# Designing a nanobody against an Actinocrinis STAS domain protein

The target is a STAS domain-containing protein from Actinocrinis sp.

Target sequence, possibly one domain of the protein: MERFEVGVGPAEEGDRVVTVRGELDLAAADQLWETIEPLLLPGTLVVLDGMDMTFLDSSGLRVLLQAHKRAESEGAVFRIVAPQQAVQRVLDLAGAAGYLQMRDDVPSALAG

The binding site combines helical residues (Ser58, Leu61, Arg62, Leu65, Gln66, Lys69, Val90, Asp92, Leu93, Ala94) with loop residues (Asp57, Gly95, Ala96, Tyr99). All structures here are computed, so every effect on binding is a prediction rather than a measurement.

Starting nanobody, numbered sequentially rather than by an antibody scheme: EVQLVESGGGLVQAGGSLRLSCVASGILDDDKIMAWYRQPPGNERDWVATIWRWWTFYADSVKGRFTVSRDNAKNTLYLQMNSLEPEDTATYYCWDFDSKIWGQGTLVTVSS

Predicted complex (target, then binder):
């Protein structure tokens, strides 16, 4: 079993769900960015389903911030579900939780 | 080992300005996520501002009054504080998300 897994769900009317499991760190950062970047297109919603994301460090945080900023520049929306406390603490320390579009669960992230 | 040294604090009247500096003993570059925090007397440390590359994020309480910046050639992070209020009185710390190191802090006292 890999320490980091990413999957892309089926496209539904411009919405995409990217599922992340495990540790989002230096080893995982490039894979996640390469998965997300092409999905950030005008008029699209990309939801990062991080229900099972268990760890976040500065490398992972850079990917989330970059995805947020790229979405703004492309006219896309990037929303994040990351309820585990270890992840939330990093987002709070960086002050990023107020800037990222955080949601409690995937249905909420898809509804807006 | 990376060390961070804050300076530039002091006593200032409300409405005044100060510029804080944080000198890093290691190499700063644009890819480092750096932040300023402050600890008011008798309280916990609160996030103030974060910088990564050319992107900056601010706590609501300082937005529009404080500006974070860095000069990589000098290995220095700055916090320009304008329109200071007595509620800004605190010890200010810089933080490096990669090395997870705090500086010793620099005291800012804003009198009415």
């Amino acid at each position: 079993m890999e320490r980091f897994e990413v999957g892309v769900g089926p496209a539904e009317e411009g919405d995409r769900v990217v599922t992340v499991r495990g540790e989002l760190d230096l080893a995982a950062a490039d894979q996640l960015w390469e998965t997300i970047e092409p999905l950030l297109l005008p008029g699209t919603l990309v939801v990062l389903d991080g229900m099972d994301m268990t760890f976040l460090d500065s490398s992972g945080l850079r990917v989330l911030l970059q995805a947020h900023k790229r979405a703004e520049s492309e006219g896309a929306v990037f929303r994040i579900v990351a309820p585990q406390q270890a992840v939330q603490r990093v987002l709070d320390l960086a002050g990023a939780a107020g800037y990222l579009q955080m949601r409690d669960d995937v249905p909420s992230a898809l509804a807006g | 080992e990376v060390q961070l040294v804050e300076s530039g604090g002091g006593l200032v009247q409300a409405g005044g300005s100060l510029r804080l500096s944080c000198v890093a003993s290691g190499i700063l570059d644009d890819d480092k996520i750096m932040a300023w925090y402050r600890q008011p007397p008798g309280n916990e440390r609160d996030w103030v501002a974060t910088i990564w590359r050319w992107w900056t994020f601010y706590a609501d309480s300082v937005k529009g009054r404080f500006t974070v910046s860095r000069d990589n050639a000098k290995n220095t992070l700055y916090l320009q504080m304008n329109s200071l209020e007595p509620e800004d009185t605190a010890t200010y710390y810089c933080w490096d998300f990669d090395s997870k190191i705090w500086g010793q802090g620099t005291l800012v006292t804003v009198s009415s």

Each trial changes the nanobody and is compared with the baseline, the best design so far.

## Trial 1: Leu28→Ile, Phe97→Leu, Ser99→Arg

In CDR3, Phe97 rests against the target's Leu93 and Ala94, while Ser99 and CDR1's Leu28 make no lasting contact. What happens when all three change?

Predicted binding is weaker, so the starting design remains the baseline. Leu97 touches the target's Ser58 instead, the other new residues stay unengaged, and framework Tyr37 gains a hydrogen bond to the backbone of target Asp92. Lost hydrophobic packing may contribute, but no change is tested alone.

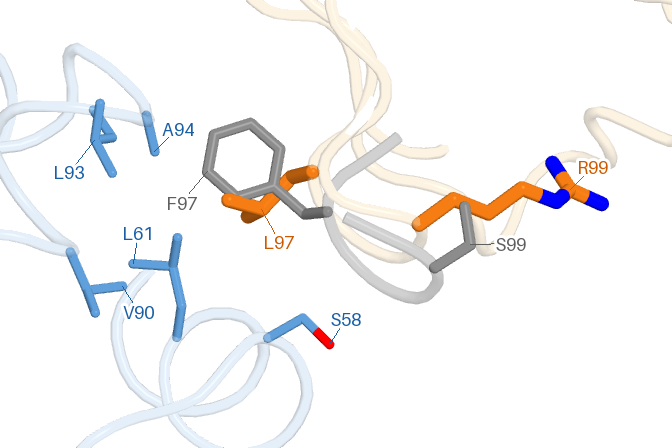
Phe97→Leu and Ser99→Arg, with old side chains gray, new ones orange, and target residues, including Ser58, Leu93 and Ala94, blue. These views use one predicted model apiece and draw its polar contacts as dashes; only those that persist from model to model count as bonds in the text.

## Trial 2: Asp31→Tyr, Trp52→Glu, Thr56→Tyr

Asp31 in CDR1 meets the target's Arg62 through packing, a salt bridge and a backbone hydrogen bond. In CDR2, Trp52 lies against target Arg62, Leu65 and Gln66, and Thr56 has no steady partner. How does moving the acid from position 31 to 52 and adding tyrosines fare?

The modelled interface deteriorates sharply, and no reliable binding pose emerges. Disturbing Arg62's partners together is a possible cause.

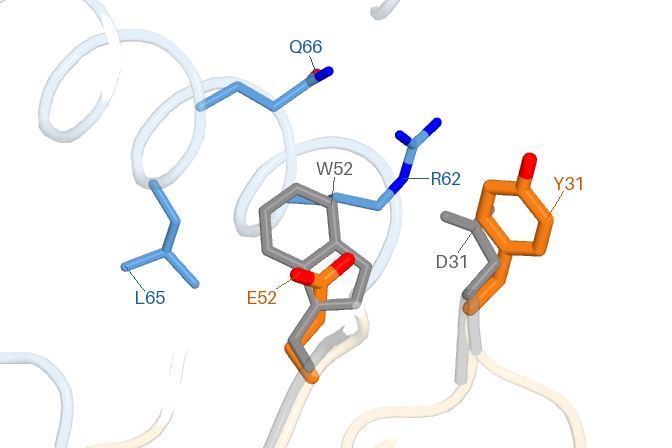
Trp52→Glu and Asp31→Tyr beside target Arg62, Leu65 and Gln66.

## Trial 3: Asp31→Ile, Ile33→Gln, Phe97→Tyr

CDR1's Ile33 nestles against the target's Leu61 and Arg62, Asp31 pairs with Arg62, and Phe97 covers Leu93 and Ala94. What if position 31 turns nonpolar and the others become more polar?

Predicted affinity is far lower, with the nanobody's placement uncertain. Polar groups may be costly against these leucines, though the lost aspartate could also matter.

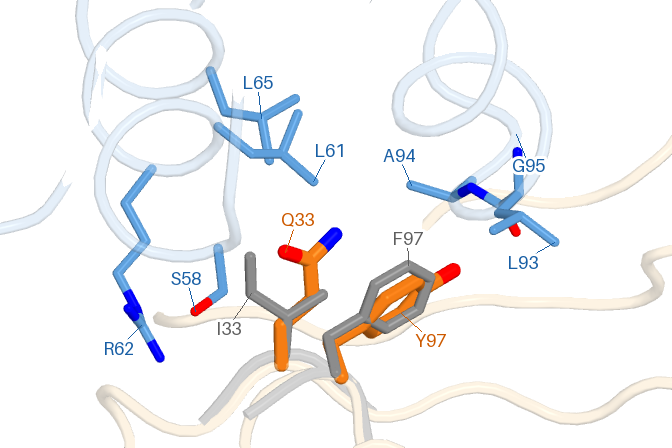
Phe97→Tyr and Ile33→Gln, overlaid on the baseline pose near target Leu61, Arg62 and Leu93.

## Trial 4: Arg53→Val, Thr56→Phe, Asp98→Trp

CDR2's Arg53 only grazes the target's Gln66, and Thr56 is unengaged. CDR3's Asp98 hydrogen-bonds to target Ser58 and forms a salt bridge with Arg62. What do hydrophobic replacements do?

The predicted effect is strongly negative, leaving no trustworthy pose. Tryptophan cannot reproduce aspartate's polar contacts, which may explain part of the loss.

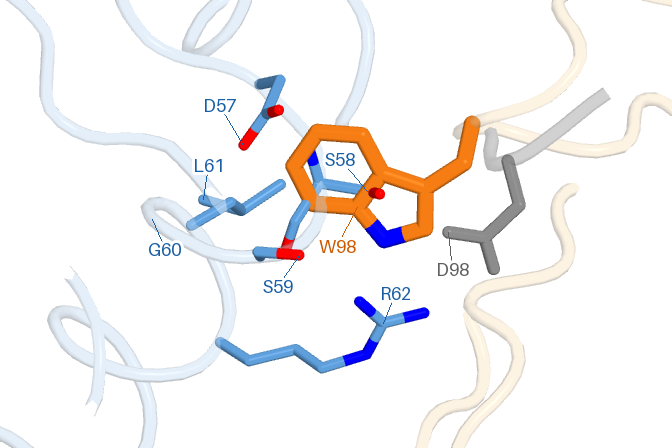
Asp98→Trp, overlaid on the baseline pose near target Ser58 and Arg62.

## Trial 5: Thr50→Ile

Thr50 in CDR2 hydrogen-bonds to the backbone of the target's Ala94. Can another beta-branched residue stand in?

Predicted binding is much weaker, and the model finds no convincing arrangement. Isoleucine is larger and lacks the hydroxyl, so it probably crowds a backbone group that it cannot bond to.

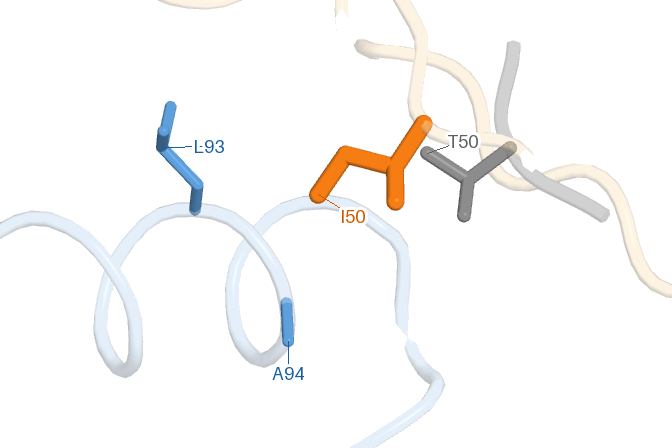
Thr50→Ile beside target Leu93 and Ala94.

## Trial 6: Tyr58→Phe

The nanobody's Tyr58, in CDR2, has no persistent target contact. Does its hydroxyl matter?

Predicted affinity is essentially unchanged, and the baseline stays. Phe58 finds no partner either, suggesting that the hydroxyl adds little.

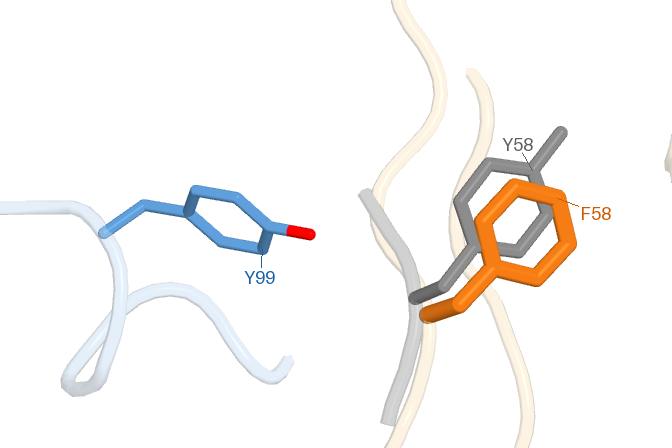
Tyr58→Phe, shown with target Tyr99.

## Trial 7: Ile33→Leu, Arg53→Gly, Asp98→Arg

Ile33 touches the target's Leu61 and Arg62, Arg53 brushes Gln66, and Asp98 bonds to Ser58 and Arg62. What follows from reshaping the first, removing the second's side chain and reversing the third's charge?

The modelled interface deteriorates badly, with no dependable pose. Repulsion between the new Arg98 and target Arg62 is a plausible contributor.

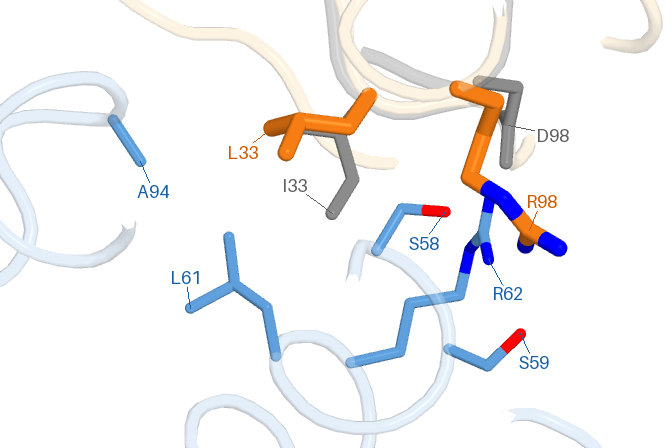
Ile33→Leu and Asp98→Arg, overlaid on the baseline pose near target Ser58, Leu61 and Arg62.

## Trial 8: Tyr58→Met

The nanobody's Tyr58 has no steady hold on the target. What if a flexible chain replaces its ring?

The predicted effect is neutral, and the change is not kept. Met58 also stays unengaged, so the ring seems dispensable.

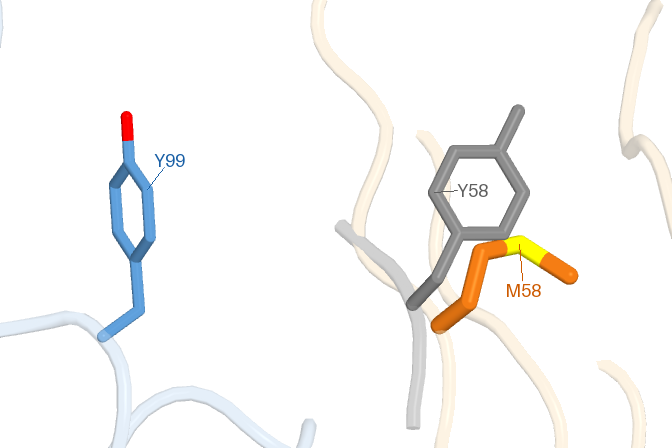
Tyr58→Met, shown with target Tyr99.

## Trial 9: Trp52→Thr, Thr56→Leu, Phe57→Leu

Within CDR2, Trp52 covers the target's Arg62, Leu65 and Gln66, Thr56 has no regular contact, and Phe57 leans on Leu65, Lys69 and Tyr99. How does the loop fare with these replacements?

Predicted affinity is much lower, and the pose is unresolved. Removing both rings may leave target Leu65 poorly covered, but their separate roles are unclear.

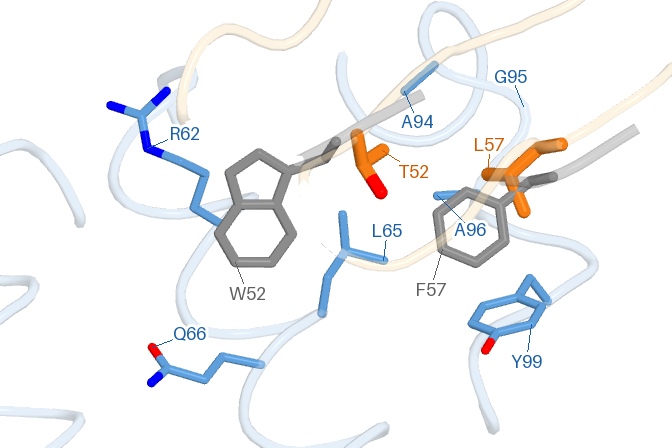
Phe57→Leu and Trp52→Thr near target Arg62, Leu65 and Tyr99.

## Trial 10: Ile33→Asn, Phe57→Leu, Tyr58→Asn

Ile33 contacts the target's Leu61 and Arg62, Phe57 contacts Leu65, Lys69 and Tyr99, and Tyr58 has no stable partner. What do smaller or more polar residues bring?

Predicted binding is far weaker, without a credible pose. Reduced hydrophobic packing at positions 33 and 57 is the likelier cause, since position 58 tolerates other replacements.

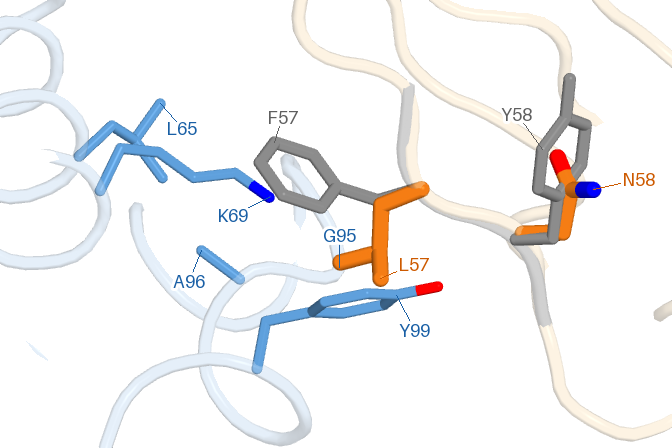
Phe57→Leu and Tyr58→Asn, overlaid on the baseline pose near target Leu65, Lys69 and Tyr99.

## Trial 11: Ile33→Phe

Ile33 sits against the target's Leu61 and Arg62. How does a larger hydrophobic side chain fit?

The predicted effect is heavily negative, and the complex cannot be modelled with confidence. The space probably suits a compact aliphatic group better than a rigid ring.

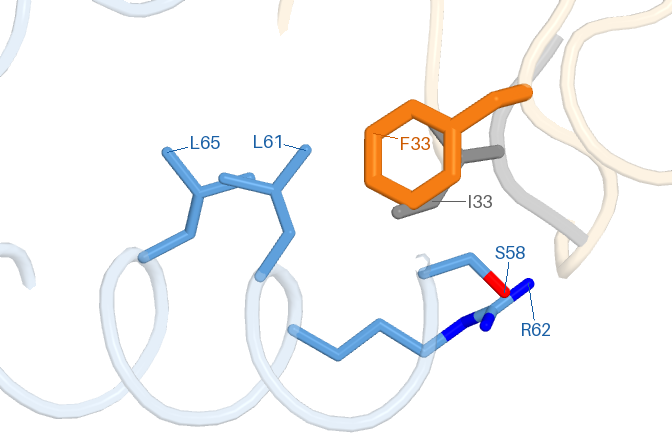
Ile33→Phe among target Ser58, Leu61, Arg62 and Leu65.

## Trial 12: Asp31→Ser

Asp31 engages the target's Arg62 through both backbone and side chain. What does a small, neutral residue do here?

Predicted affinity is lower, and the pose becomes uncertain. Serine could keep a backbone hydrogen bond, so the loss probably reflects aspartate's charge or packing.

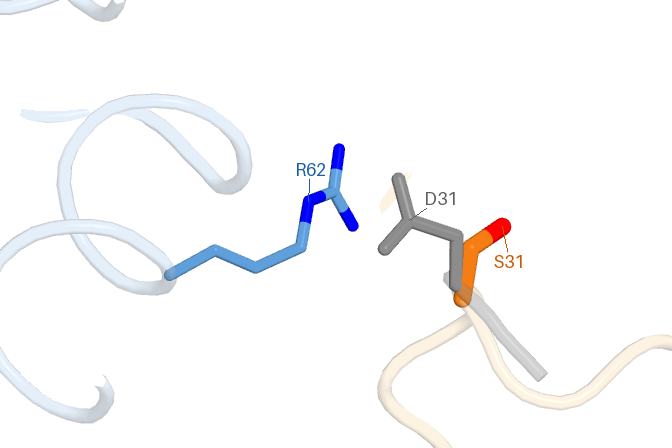
Asp31→Ser beside target Arg62.

## Trial 13: Asp98→His

Asp98 links to the target's Ser58 and Arg62. Can another polar residue do that job?

The modelled interface deteriorates severely, and no clear pose remains. Histidine is bulkier and lacks the negative charge, so it likely fits this spot poorly.

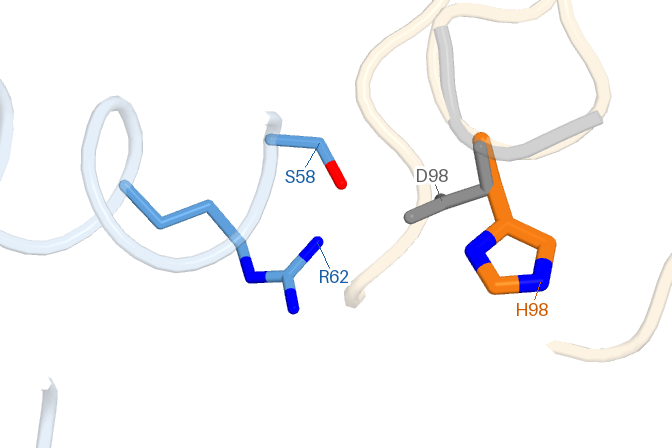
Asp98→His beside target Ser58 and Arg62.

## Trial 14: Phe57→Trp

Phe57 rests on the target's Leu65, Lys69 and Tyr99. What difference does a larger ring system make?

Predicted binding is much stronger, and this design becomes the baseline. Trp57 keeps target Leu65 and Tyr99, trades Lys69 for Gly95, and hydrogen-bonds to the backbone of Ala94 and Gly95. The gain probably arises because indole combines a broad packing face with an NH donor, which phenylalanine lacks.

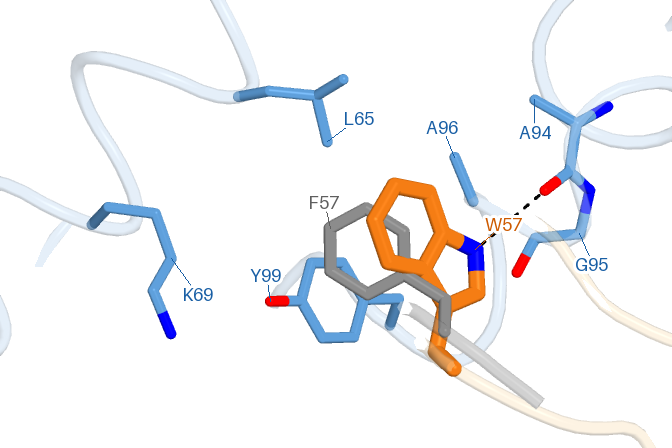
Phe57→Trp near target Leu65, Ala94, Gly95 and Tyr99.

## Trial 15: Asp31→Asn, Ile33→Leu, Trp57→Phe

Asp31 pairs with the target's Arg62, Ile33 touches Leu61 and Arg62, and Trp57 packs around Leu65, Gly95 and Tyr99 while bonding to the backbone. What do closely related replacements do?

The predicted effect is negative, so the baseline keeps Trp57. Asn31 retains the backbone hydrogen bond but not the salt bridge, and Phe57 resumes its earlier contacts without hydrogen bonds. Leu33 additionally reaches target Leu65, while the nanobody's Trp47 and Trp55 pick up Tyr99 and Gln66, respectively. Given trial 14, losing the indole probably explains some of the decline.

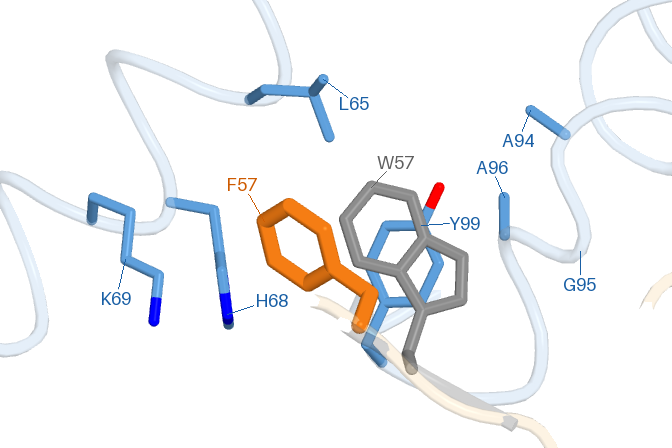
Trp57→Phe near target Leu65, Lys69, Gly95 and Tyr99.

## Trial 16: Trp52→Val, Trp54→Asp, Phe97→Met

Trp52 spans the target's Arg62, Leu65 and Gln66, CDR2's Trp54 has no lasting contact, and Phe97 lies on Leu93 and Ala94. What happens when these aromatics are replaced?

The modelled interface improves, and all three changes join the baseline. Val52 touches only target Arg62, Asp54 stays unengaged, and Met97 reaches Ser58, Leu61 and Val90. The nanobody's Asp31 gains packing on Arg62, and Ile33 on Ser58. Flexible methionine may suit its hydrophobic surroundings, but no change can be credited alone.

The contacts do not fully explain the gain: Asp31 and Asp98 lose their salt bridges, and the nanobody's Arg53 approaches the like-charged Arg62.

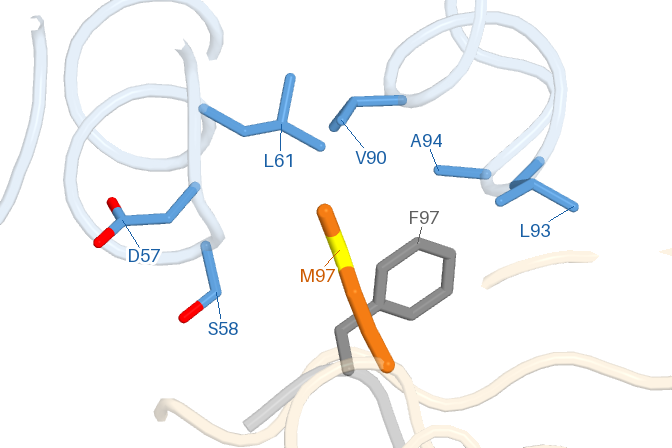
Phe97→Met near target Ser58, Leu61, Val90 and Leu93.

## The resulting design

The best design overall carries Trp52→Val, Trp54→Asp, Phe57→Trp and Phe97→Met. Its interface is confidently modelled, and its predicted binding is far stronger than the starting design's.

Final sequence: EVQLVESGGGLVQAGGSLRLSCVASGILDDDKIMAWYRQPPGNERDWVATIVRDWTWYADSVKGRFTVSRDNAKNTLYLQMNSLEPEDTATYYCWDMDSKIWGQGTLVTVSS

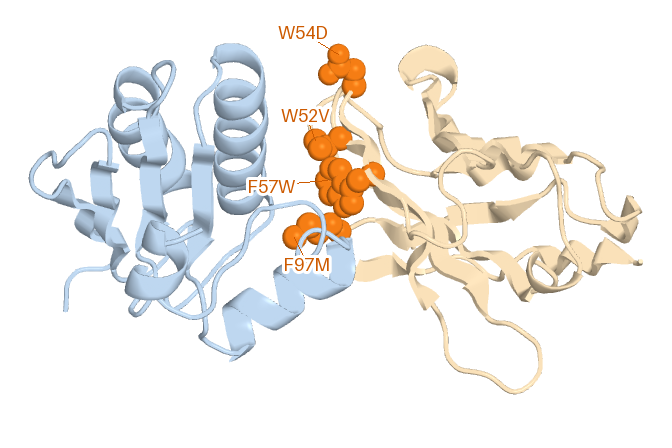
The final complex, with the target pale blue, the nanobody pale orange and the changed side chains as orange spheres.

## What this target wants

The predictions favor a binder that pairs hydrophobic packing with hydrogen bonds to the target's backbone from Leu93 to Gly95. Tryptophan at nanobody position 57 does both, and Thr50's hydroxyl and framework Tyr37 add bonds. Trp47, Trp55 and Trp95 supply further packing, though they are never varied.

Near target Ser58, Leu61 and Arg62, the predictions favor compact, hydrophobic Ile33 and aspartates at 31 and 98. These aspartates keep hydrogen bonds in the final model, so their value may go beyond salt bridges. Val52, Asp54 and Met97 are supported only as a set, while nanobody position 58 accepts phenylalanine or methionine.

The clearest changes to avoid, each predicted to weaken binding on its own, are phenylalanine at 33, isoleucine at 50, serine at 31 and histidine at 98.